Client: My target is a bacterial DUF3052 domain-containing protein: MTPLFKKLNYKGQEQILVVNAPESFKKELDALAQSTEVIIYSDSAKPEAVTFALCFVMTQAEIDRFISTVERKLPGDVVIWICYPKASSKRYKCDFNRDTGFGILGDYGLEAVRQVAIDEDWSALRFRKVEYIKNITRRESFALTKEAKRRTNRRGE

My starting nanobody is: QVQLQESGGGLVQAGGSLRLSCAASEHISDDRLLGWFRQAPGKEREFVAAILWIVDRTYYADSVKGRFTISRDNAKRTQYLQMSSLKPEDTAVYYCAAGQFNLEDLSERNFDYWGQGTQVTVSS

Co-folded model of the target and the binder:
């Protein structure tokens, strides 16, 4: 297990799902593949037993696609990392609207729980299904801005 | 190395308002947690508010919820703490800070960069 995957809360899961990883991440995946099954996502993939997912995104469309296709296939209390280019990256850029980018994950019951750096070009945010967060009533107080709460309340109706 | 500088502290009457500013010497990434802490004489430094800009999330201590608002102006590399309905109990030195986000631990130990502090005094 590499130091990076220790930071990513990897705990010996038998399978990890990887979506859209850049070529610069290949060495990390090759090292991890010596001790776990690395599944590269495709539309025909059926990742039914996966509890650890790493998804690289550069666009709002890629976030939306993760929610609509990949996330629905992830069972239980899955470790979900959304990896994205740092503002300081000279090689990669993202098009996110910060008011609607990662905040939209809250509409689907995912809450940001931790941030780590991947490397000089990439950062990662861990999301977790809110039903698995300890003290769920207290965690609802972290649901932010009136906009996010209004969207969540409307969907609940 | 990032340096943080607070401004906007001062003397204000109870019930009044004050806006604190914190300028950074260089850009702080949108996925860093930006926050405010305060310390009254003889007391431990305590969490006040934080913002995680990339997910548009803010966090507040119970003692200030509904009265204080944290915000950020990314173009100016500045974060703000708007304080309203101030009470004498809000009297403290206020510090801005930046650190790594961990929802289960918003304590000062996860904050790596600290300002020098600005005094806020709320009179009766």
């Amino acid at each position: 297990m590499t130091p990076l995957f220790k930071k990513l809360n990897y705990k010996g899961q038998e399978q990890i799902l990887v979506v859209n990883a850049p070529e610069s991440f290949k060495k990390e995946l090759d090292a991890l593949a010596q001790s776990t099954e690395v599944i590269i996502y495709s539309d025909s993939a059926k990742p039914e037993a996966v509890t650890f997912a790493l998804c690289f995104v550069m666009t709002q469309a890629e976030i939306d696609r993760f929610i609509s296709t990949v996330e629905r296939k992830l069972p239980g209390d899955v470790v979900i990392w959304i990896c994205y280019p740092k503002a300081s990256s000279k090689r990669y850029k993202c098009d996110f609207n910060r008011d609607t980018g990662f905040g939209i994950l809250g509409d689907y019951g995912l809450e940001a729980v931790r941030q780590v750096a991947i490397d000089e070009d990439w950062s990662a945010l861990r999301f977790r299904k809110v039903e698995y967060i300890k003290n769920i009533t207290r965690r609802e107080s972290f649901a932010l801005t009136k906009e996010a709460k209004r969207r969540t309340n409307r969907r609940g109706e | 190395q990032v340096q943080l500088q607070e401004s906007g502290g001062g003397l204000v009457q109870a019930g009044g308002s004050l806006r604190l500013s914190c300028a950074a010497s260089e850009h702080i990434s949108d996925d860093r947690l930006l926050g405010w802490f305060r310390q009254a004489p003889g007391k431990e430094r305590e969490f006040v508010a934080a913002i995680l800009w990339i997910v548009d999330r803010t966090y507040y201590a119970d003692s200030v919820k509904g009265r204080f608002t944290i915000s950020r102006d990314n173009a100016k590399r500045t974060q703000y703490l708007q304080m309203s309905s101030l009470k004498p109990e809000d009297t403290a030195v206020y510090y801005c800070a930046a650190g790594q986000f961990n929802l289960e631990d918003l304590s000062e130990r996860n904050f790596d960069y600290w300002g020098q502090g600005t005094q806020v005094t709320v009179s009766s």

Consultant: All the structures and binding changes we discuss are computed predictions, not experimental observations.

Client: Would ordering D31E, T58K and Y59L give me a better binder? My Asp31 hydrogen-bonds to target Tyr84, Gln115 and Ser123. Target Phe142 rests against my Tyr59 and grazes my Thr58.

Consultant: No, a worse one is predicted. The nanobody shifts, and its Glu31 gains a salt bridge to target Lys86 but loses the hydrogen bonds to Tyr84 and Gln115. Your Leu59 still meets target Phe142, while your Lys58 makes little contact. The longer acid may fit this polar site poorly, though its effect isn't isolated.

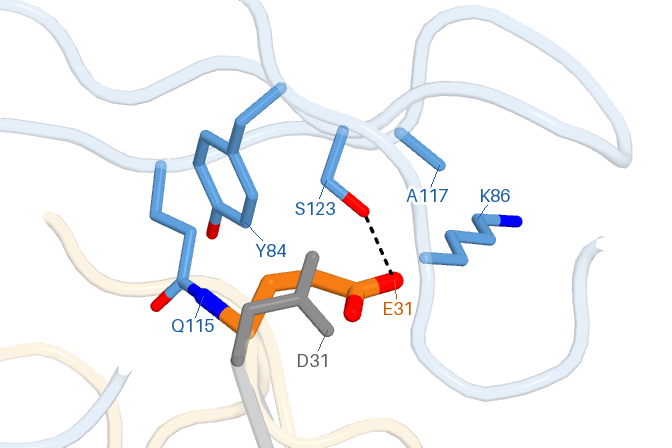
D31E, with the old side chain gray, the new one orange, and target residues including Tyr84, Lys86 and Gln115 blue. Only one of the repeated predictions is pictured each time, with dashes for its possible hydrogen bonds; the discussion ignores those that don't recur across predictions.

Client: Is the I54D, L103W design expected to be stronger? My Ile54 lies against target Tyr84 and Phe102. My Leu103 contacts target Val113, Arg139 and Phe142, sharing a backbone hydrogen bond with that valine.

Consultant: No, it is predicted to be far weaker, with no reliable placement on the target. Burying a charge beside aromatic rings could be costly, as could accommodating a bulky tryptophan.

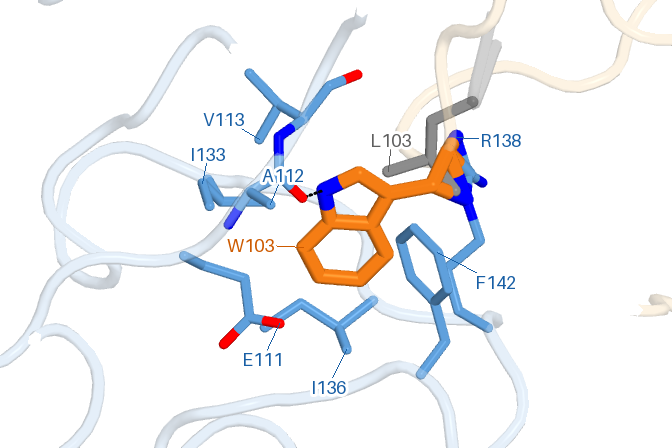
L103W near target Val113, Ile136 and Phe142.

Client: What's the likely effect of I54L, F101M and N102G? Besides Ile54 at those aromatic rings, this changes my Phe101, which lies along target Ala112, Val113 and Arg114 and bonds backbone to backbone with Gln115. My Asn102 only brushes target Val113.

Consultant: Likely a large loss in predicted binding. No dependable complex emerges, so contacts can't explain it. Side-chain shape may matter as well as hydrophobicity, and glycine may loosen CDR3.

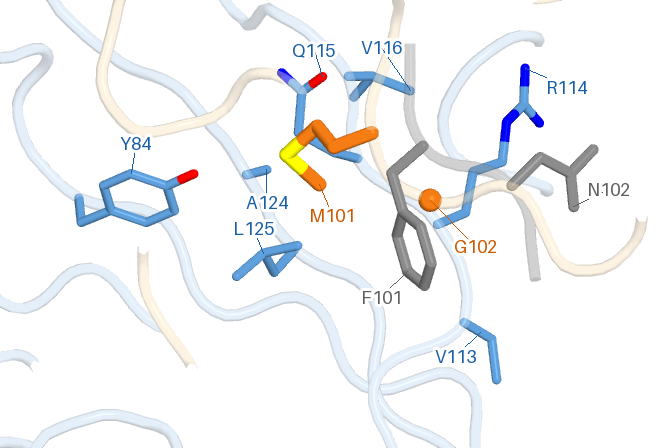
F101M and N102G overlaid on the earlier pose, beside target Val113, Arg114 and Gln115.

Client: Would I54V, Q100E and E108D improve on the start? Ile54 has its aromatic contacts, my Gln100 skims target Gln115, and my Glu108 has no lasting partner.

Consultant: No, expect a worse binder. Your Val54 keeps those contacts and adds target Leu125, and your Glu100 pairs with target Lys7. But the pose shifts, breaking your Asp30's salt bridge to target Arg98 and your Asp31's hydrogen bond to target Tyr84. Those losses may outweigh the gains, without any single mutation being clearly responsible.

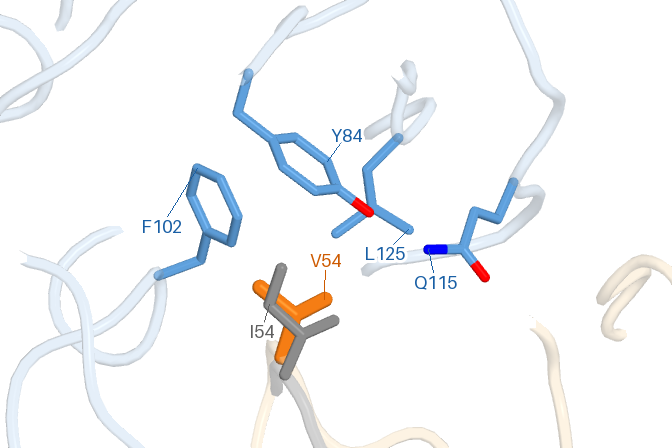
I54V among target Tyr84, Phe102 and Leu125.

Client: Is the D30S, W53E, L106I design predicted to be stronger than the start? My Asp30 and Trp53 both press against target Arg98, the aspartate forming a salt bridge. My Leu106 hardly reaches target Phe142.

Consultant: Yes, it is predicted to be stronger and becomes the current lead. Your Ser30 and Ile106 have no stable contacts, and your Glu53 only grazes target Arg98, so a new salt bridge isn't the explanation. The nanobody shifts, bringing its Ile54 against target Leu125. Shedding the tryptophan may let CDR2 settle better, but the gain belongs to the whole set.

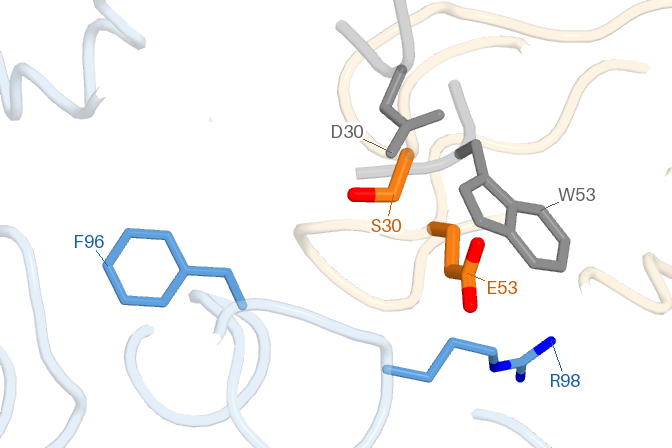
W53E and D30S beside target Phe96 and Arg98.

Client: What should I expect from adding E53D, I54A and F101Y? My Glu53 skims target Arg98, and my Phe101 lines the target's Ala112–Gln115 strand. My Ile54 now touches target Tyr84, Leu125 and Phe102, with a backbone hydrogen bond to the phenylalanine.

Consultant: Expect a large loss, with the binding geometry unresolved. Alanine may leave the hydrophobic patch underfilled, and tyrosine's hydroxyl may be awkward to accommodate against the strand.

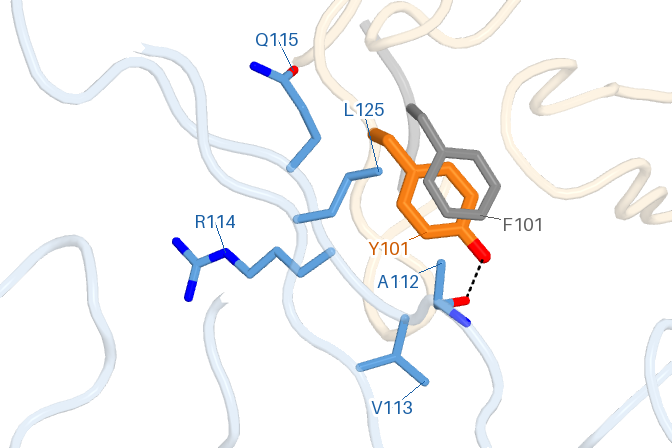
F101Y beside target Ala112, Val113 and Arg114.

Client: Would ordering S29T, S30G and L103R get me something better? My Ser29 lightly touches target Ala87, my Ser30 has no regular partner, and my Leu103 holds target Val113 through packing and a backbone bond.

Consultant: No, the prediction is far worse and gives no trustworthy arrangement. Arginine may be unwelcome at a hydrophobic contact, although the CDR1 mutations could contribute too.

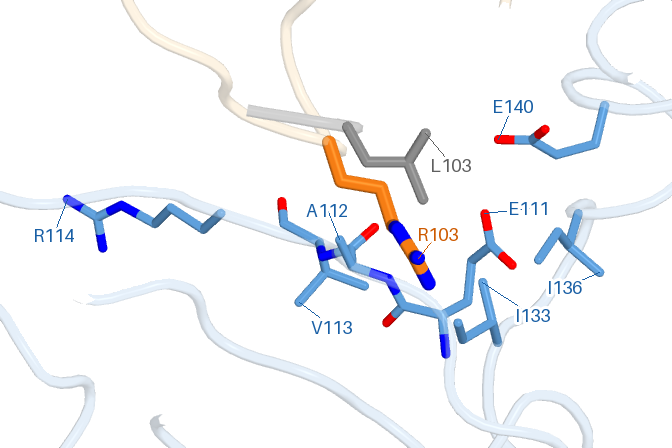
L103R overlaid on the earlier pose, near target Val113, Ile133 and Ile136.

Client: Is I54G, D56R, R57Y expected to be stronger than the current lead? My Ile54 fills the patch around target Phe102, my Asp56 lacks a steady contact, and my Arg57 forms a salt bridge with target Glu111.

Consultant: No, it is modelled as weaker, in a different pose. Your Arg56 meets target Asp99 and your Tyr57 meets target Ala112, but your Gly54 only brushes target Tyr84 and Arg98. The new contacts probably can't repay the lost hydrophobic packing and salt bridge.

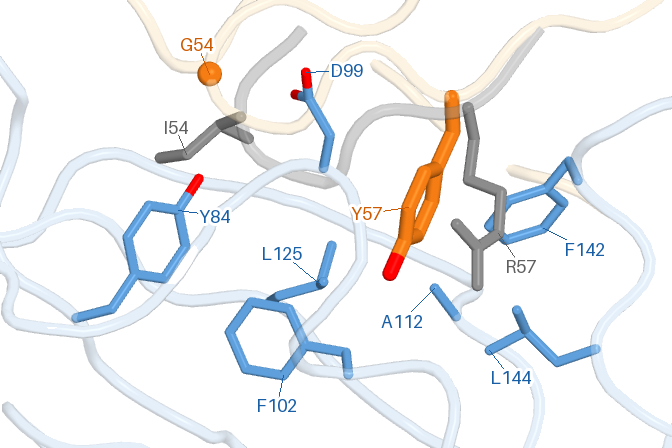
R57Y and I54G near target Tyr84, Phe102 and Ala112, with the old binder overlaid on the new pose.

Client: What would D31W, V55P and R57Y likely do? My Asp31 bonds to target Tyr84 and Gln115, my Val55 nestles among target Phe102, Ala112 and Phe127, and my Arg57 pairs with target Glu111.

Consultant: A large loss is predicted. The nanobody binds differently, with its Trp31 against target Ala112, Gln115 and Leu125, and its Pro55 over at target Leu144. Your Tyr57 touches target Glu111 without the charge pairing. Tryptophan may intrude on space that CDR2 and CDR3 otherwise use, and proline may distort CDR2.

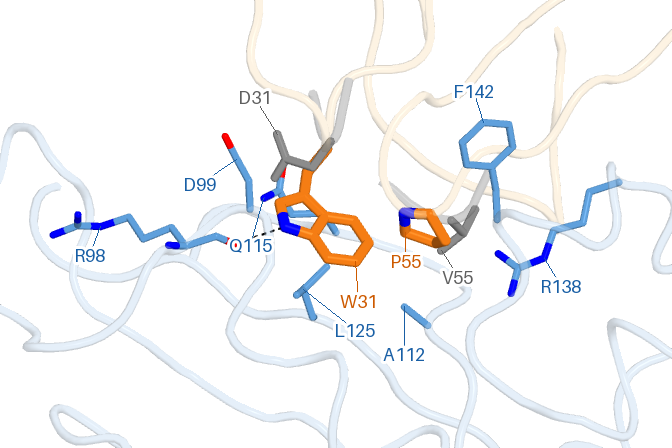
D31W and V55P near target Arg98, Gln115 and Leu125, with the old binder overlaid on the new pose.

Client: Would T58I with L103G be a better order? My Thr58 has no consistent contact, while my Leu103 sits against target Val113.

Consultant: No, predicted binding is far worse, and the placement is uncertain. Glycine can still make backbone hydrogen bonds, but it removes the side-chain packing and adds flexibility, which plausibly undermines CDR3's hold on the strand.

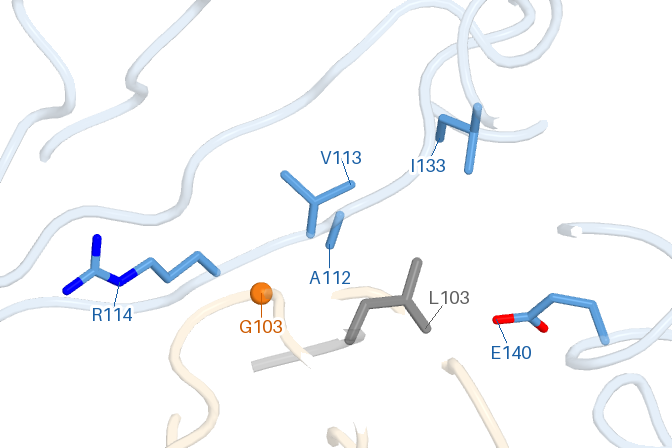
L103G overlaid on the earlier pose, beside target Val113 and Ile133.

Client: Is D31Q with F101M predicted to be a stronger binder? These replace my hydrogen-bonding partner for target Tyr84 and my ring along the target strand.

Consultant: No, it is computed to be far weaker, without a credible bound structure. Glutamine is longer than aspartate and uncharged, while methionine lacks phenylalanine's flat, rigid face. Either could be responsible.

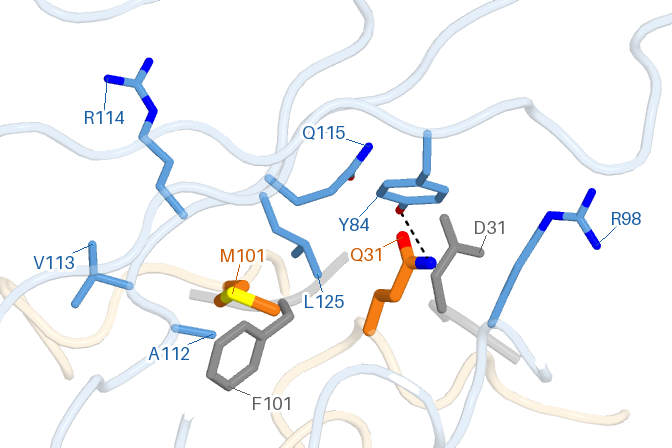
F101M and D31Q near target Tyr84, Val113 and Gln115.

Client: What's the likely effect of D31K, Y59F and F101Y? In the current lead, my Asp31 meets target Tyr84, my Tyr59 target Ala143, and my Phe101 the strand.

Consultant: Likely a large drop in computed binding, with no contacts firm enough to interpret. Charge reversal at your position 31 is one suspect. The added hydroxyl at 101 is another, since both designs carrying it fare badly.

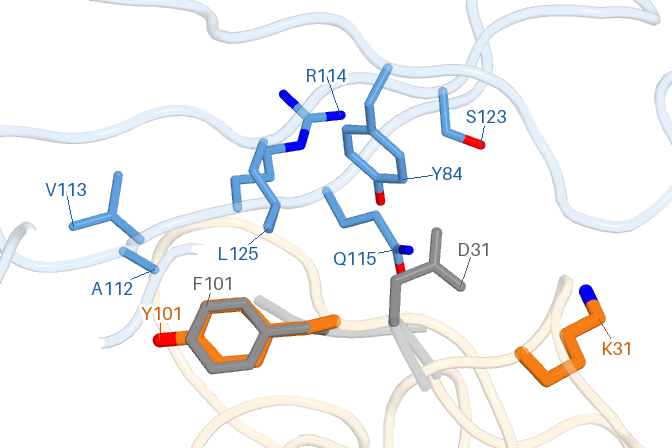
F101Y and D31K overlaid on the earlier pose, near target Tyr84, Arg114 and Gln115.

Client: Would E53K, D56G and F101L give me a better binder? My Glu53 is just within reach of target Arg98, my Asp56 has no settled partner, and my Phe101 covers target Ala112 through Arg114.

Consultant: No, a far worse one is predicted. Your Leu101 preserves the strand contacts and backbone bond, and your Lys53 grazes target Asp99. However, the pose shifts: your Ile54 loses its backbone bond to target Phe102, and your Val55 leaves target Ala112 and Phe127. The damage may therefore lie in CDR2, so leucine can't be singled out.

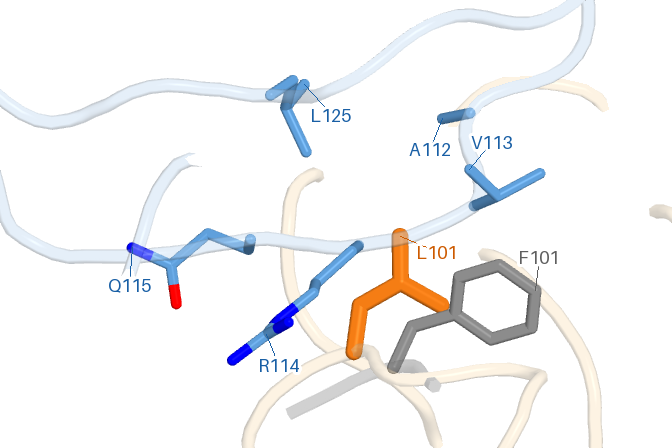
F101L beside target Ala112 through Gln115, with the old binder overlaid on the new pose.

Client: Does V55S, F101L, L103I beat the current lead? My Val55 contacts target Phe102, Ala112 and Phe127, while my Phe101 and Leu103 grip the strand.

Consultant: No, much weaker binding is expected, with no well-defined pose. Serine puts a small polar group into a greasy patch, and even conservative CDR3 mutations may spoil a close fit.

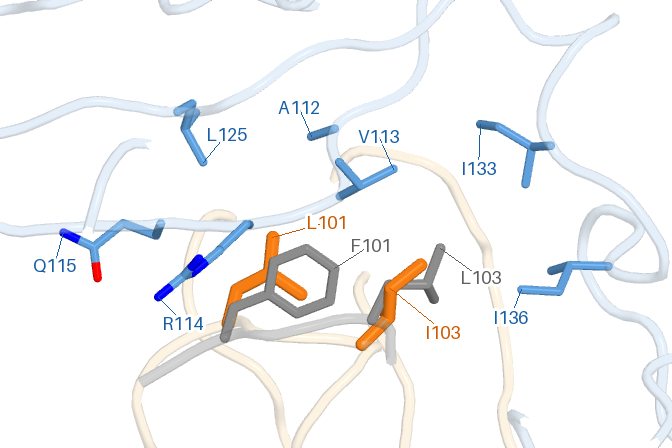
F101L and L103I near target Val113, Arg114 and Ile133.

Client: How are D31Q, I51L and F101W likely to fare? My Ile51 makes no sustained contact, my Asp31 bonds to target Tyr84, and my Phe101 follows the strand.

Consultant: A large loss is predicted, and the complex is too uncertain to read. Tryptophan may be too bulky here, but D31Q also appears in an earlier poor design and could be the cause instead.

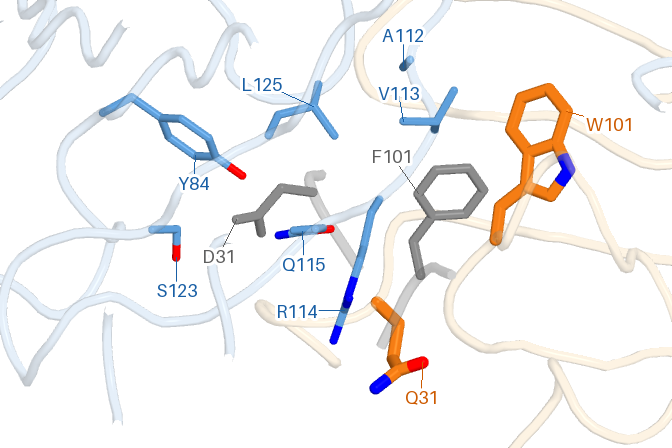
F101W and D31Q near target Tyr84, Gln115 and Leu125.

Client: Would I do better ordering D31Y and F101Q? Both original residues hydrogen-bond to target Gln115, besides touching Tyr84 and the strand respectively.

Consultant: No, far worse by prediction, with no convincing placement. A ring replaces a small acid and a polar amide replaces a ring, so both sites may be mismatched.

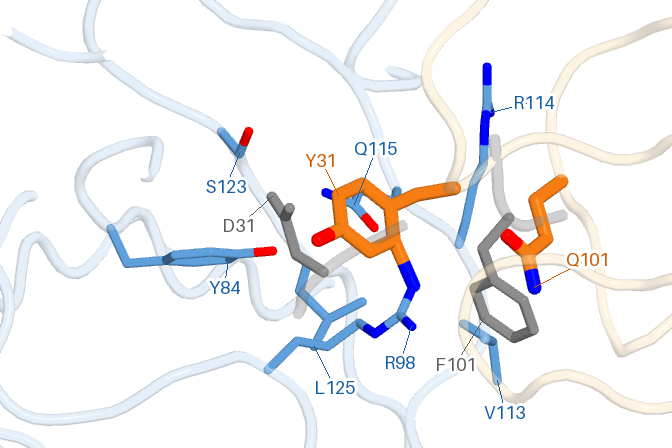
F101Q and D31Y near target Tyr84, Arg114 and Gln115.

Client: Is D56T, R57Y, T58D modelled as stronger? Of these three binder residues, only Arg57 has a steady partner, through its salt bridge to target Glu111.

Consultant: No, it is predicted to be weaker. Your Tyr57 hydrogen-bonds to target Glu111 and Ala112 and leans on Phe142 and Leu144. Your Thr56 meets target Thr100, while your Asp58 makes only glancing contact. Yet the salt bridge is gone, and a shift pulls your Ile54 off target Leu125. Added contacts apparently need not make up for those they displace.

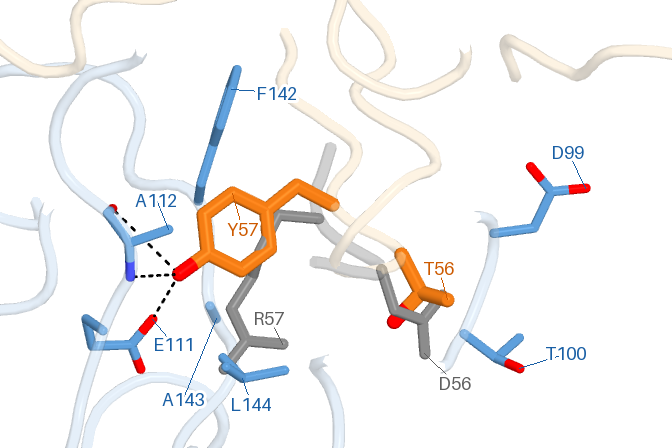
R57Y and D56T near target Thr100, Glu111 and Phe142.

Client: What's the likely effect of R32K and I54V? My Arg32 only skims target Gln115, and my Ile54 sits among target Tyr84, Phe102 and Leu125.

Consultant: A gain in binding is predicted, making this the current lead. Your Lys32 has no persistent contact. Your Val54 rests against target Phe96 and Phe102, keeping the backbone bond to the latter. As the pose shifts, your Ser30 bonds to target Phe96's backbone and your Asp56 meets target Arg98. The smaller branched side chain may permit this seating, but I54V also appears in a worse design, so the accompanying mutations seem to matter.

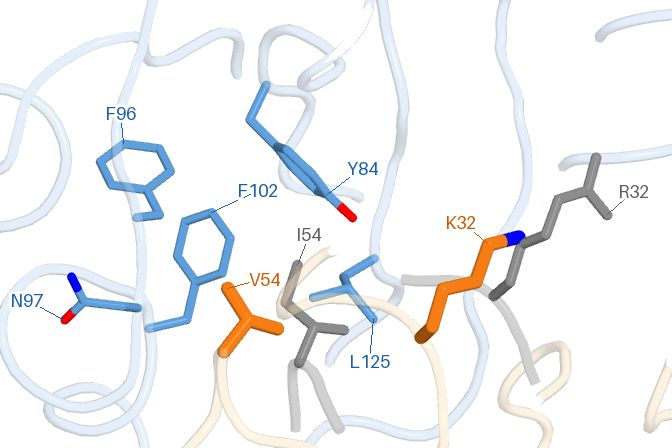
I54V and R32K with target Tyr84, Phe96 and Phe102.

Client: Which design is best overall?

Consultant: The one carrying D30S, R32K, W53E, I54V and L106I, with a confidently modelled interface and far better predicted binding than the start: QVQLQESGGGLVQAGGSLRLSCAASEHISSDKLLGWFRQAPGKEREFVAAILEVVDRTYYADSVKGRFTISRDNAKRTQYLQMSSLKPEDTAVYYCAAGQFNLEDISERNFDYWGQGTQVTVSS

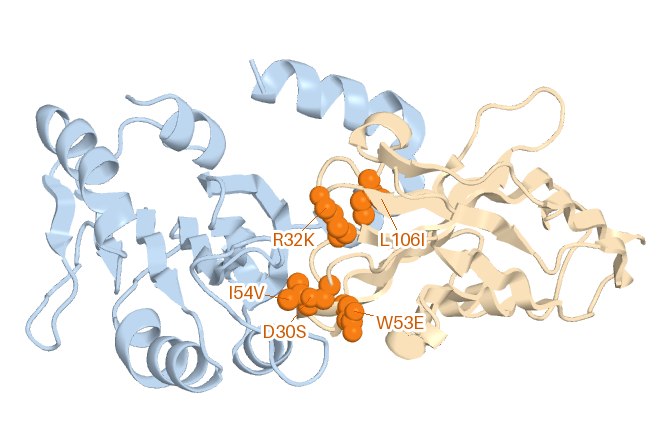
The final complex, with the target pale blue, the binder pale orange, and side chains that differ from the start as orange spheres.

Client: What does this target want from a binder?

Consultant: The predictions favor a CDR3 that pairs with the backbone of target Val113 and Gln115, with your Phe101 and Leu103 supplying hydrophobic cover. In CDR2, they favor compact, branched hydrophobic residues at 54 and 55, facing target Phe96, Phe102, Ala112 and Phe127, plus a positive Arg57 opposite target Glu111. In CDR1, they favor the short, acidic Asp31 against target Tyr84. Your positions 30, 32, 53 and 106 have room for change.

They argue against shrinking your residue 54 to alanine or glycine, giving it a negative charge, or putting serine or proline at 55. Every design replacing your Asp31, Arg57, Phe101 or Leu103 is predicted to bind worse. Those mutations always come with others, so their individual costs are uncertain, but the predictions favor keeping all four residues.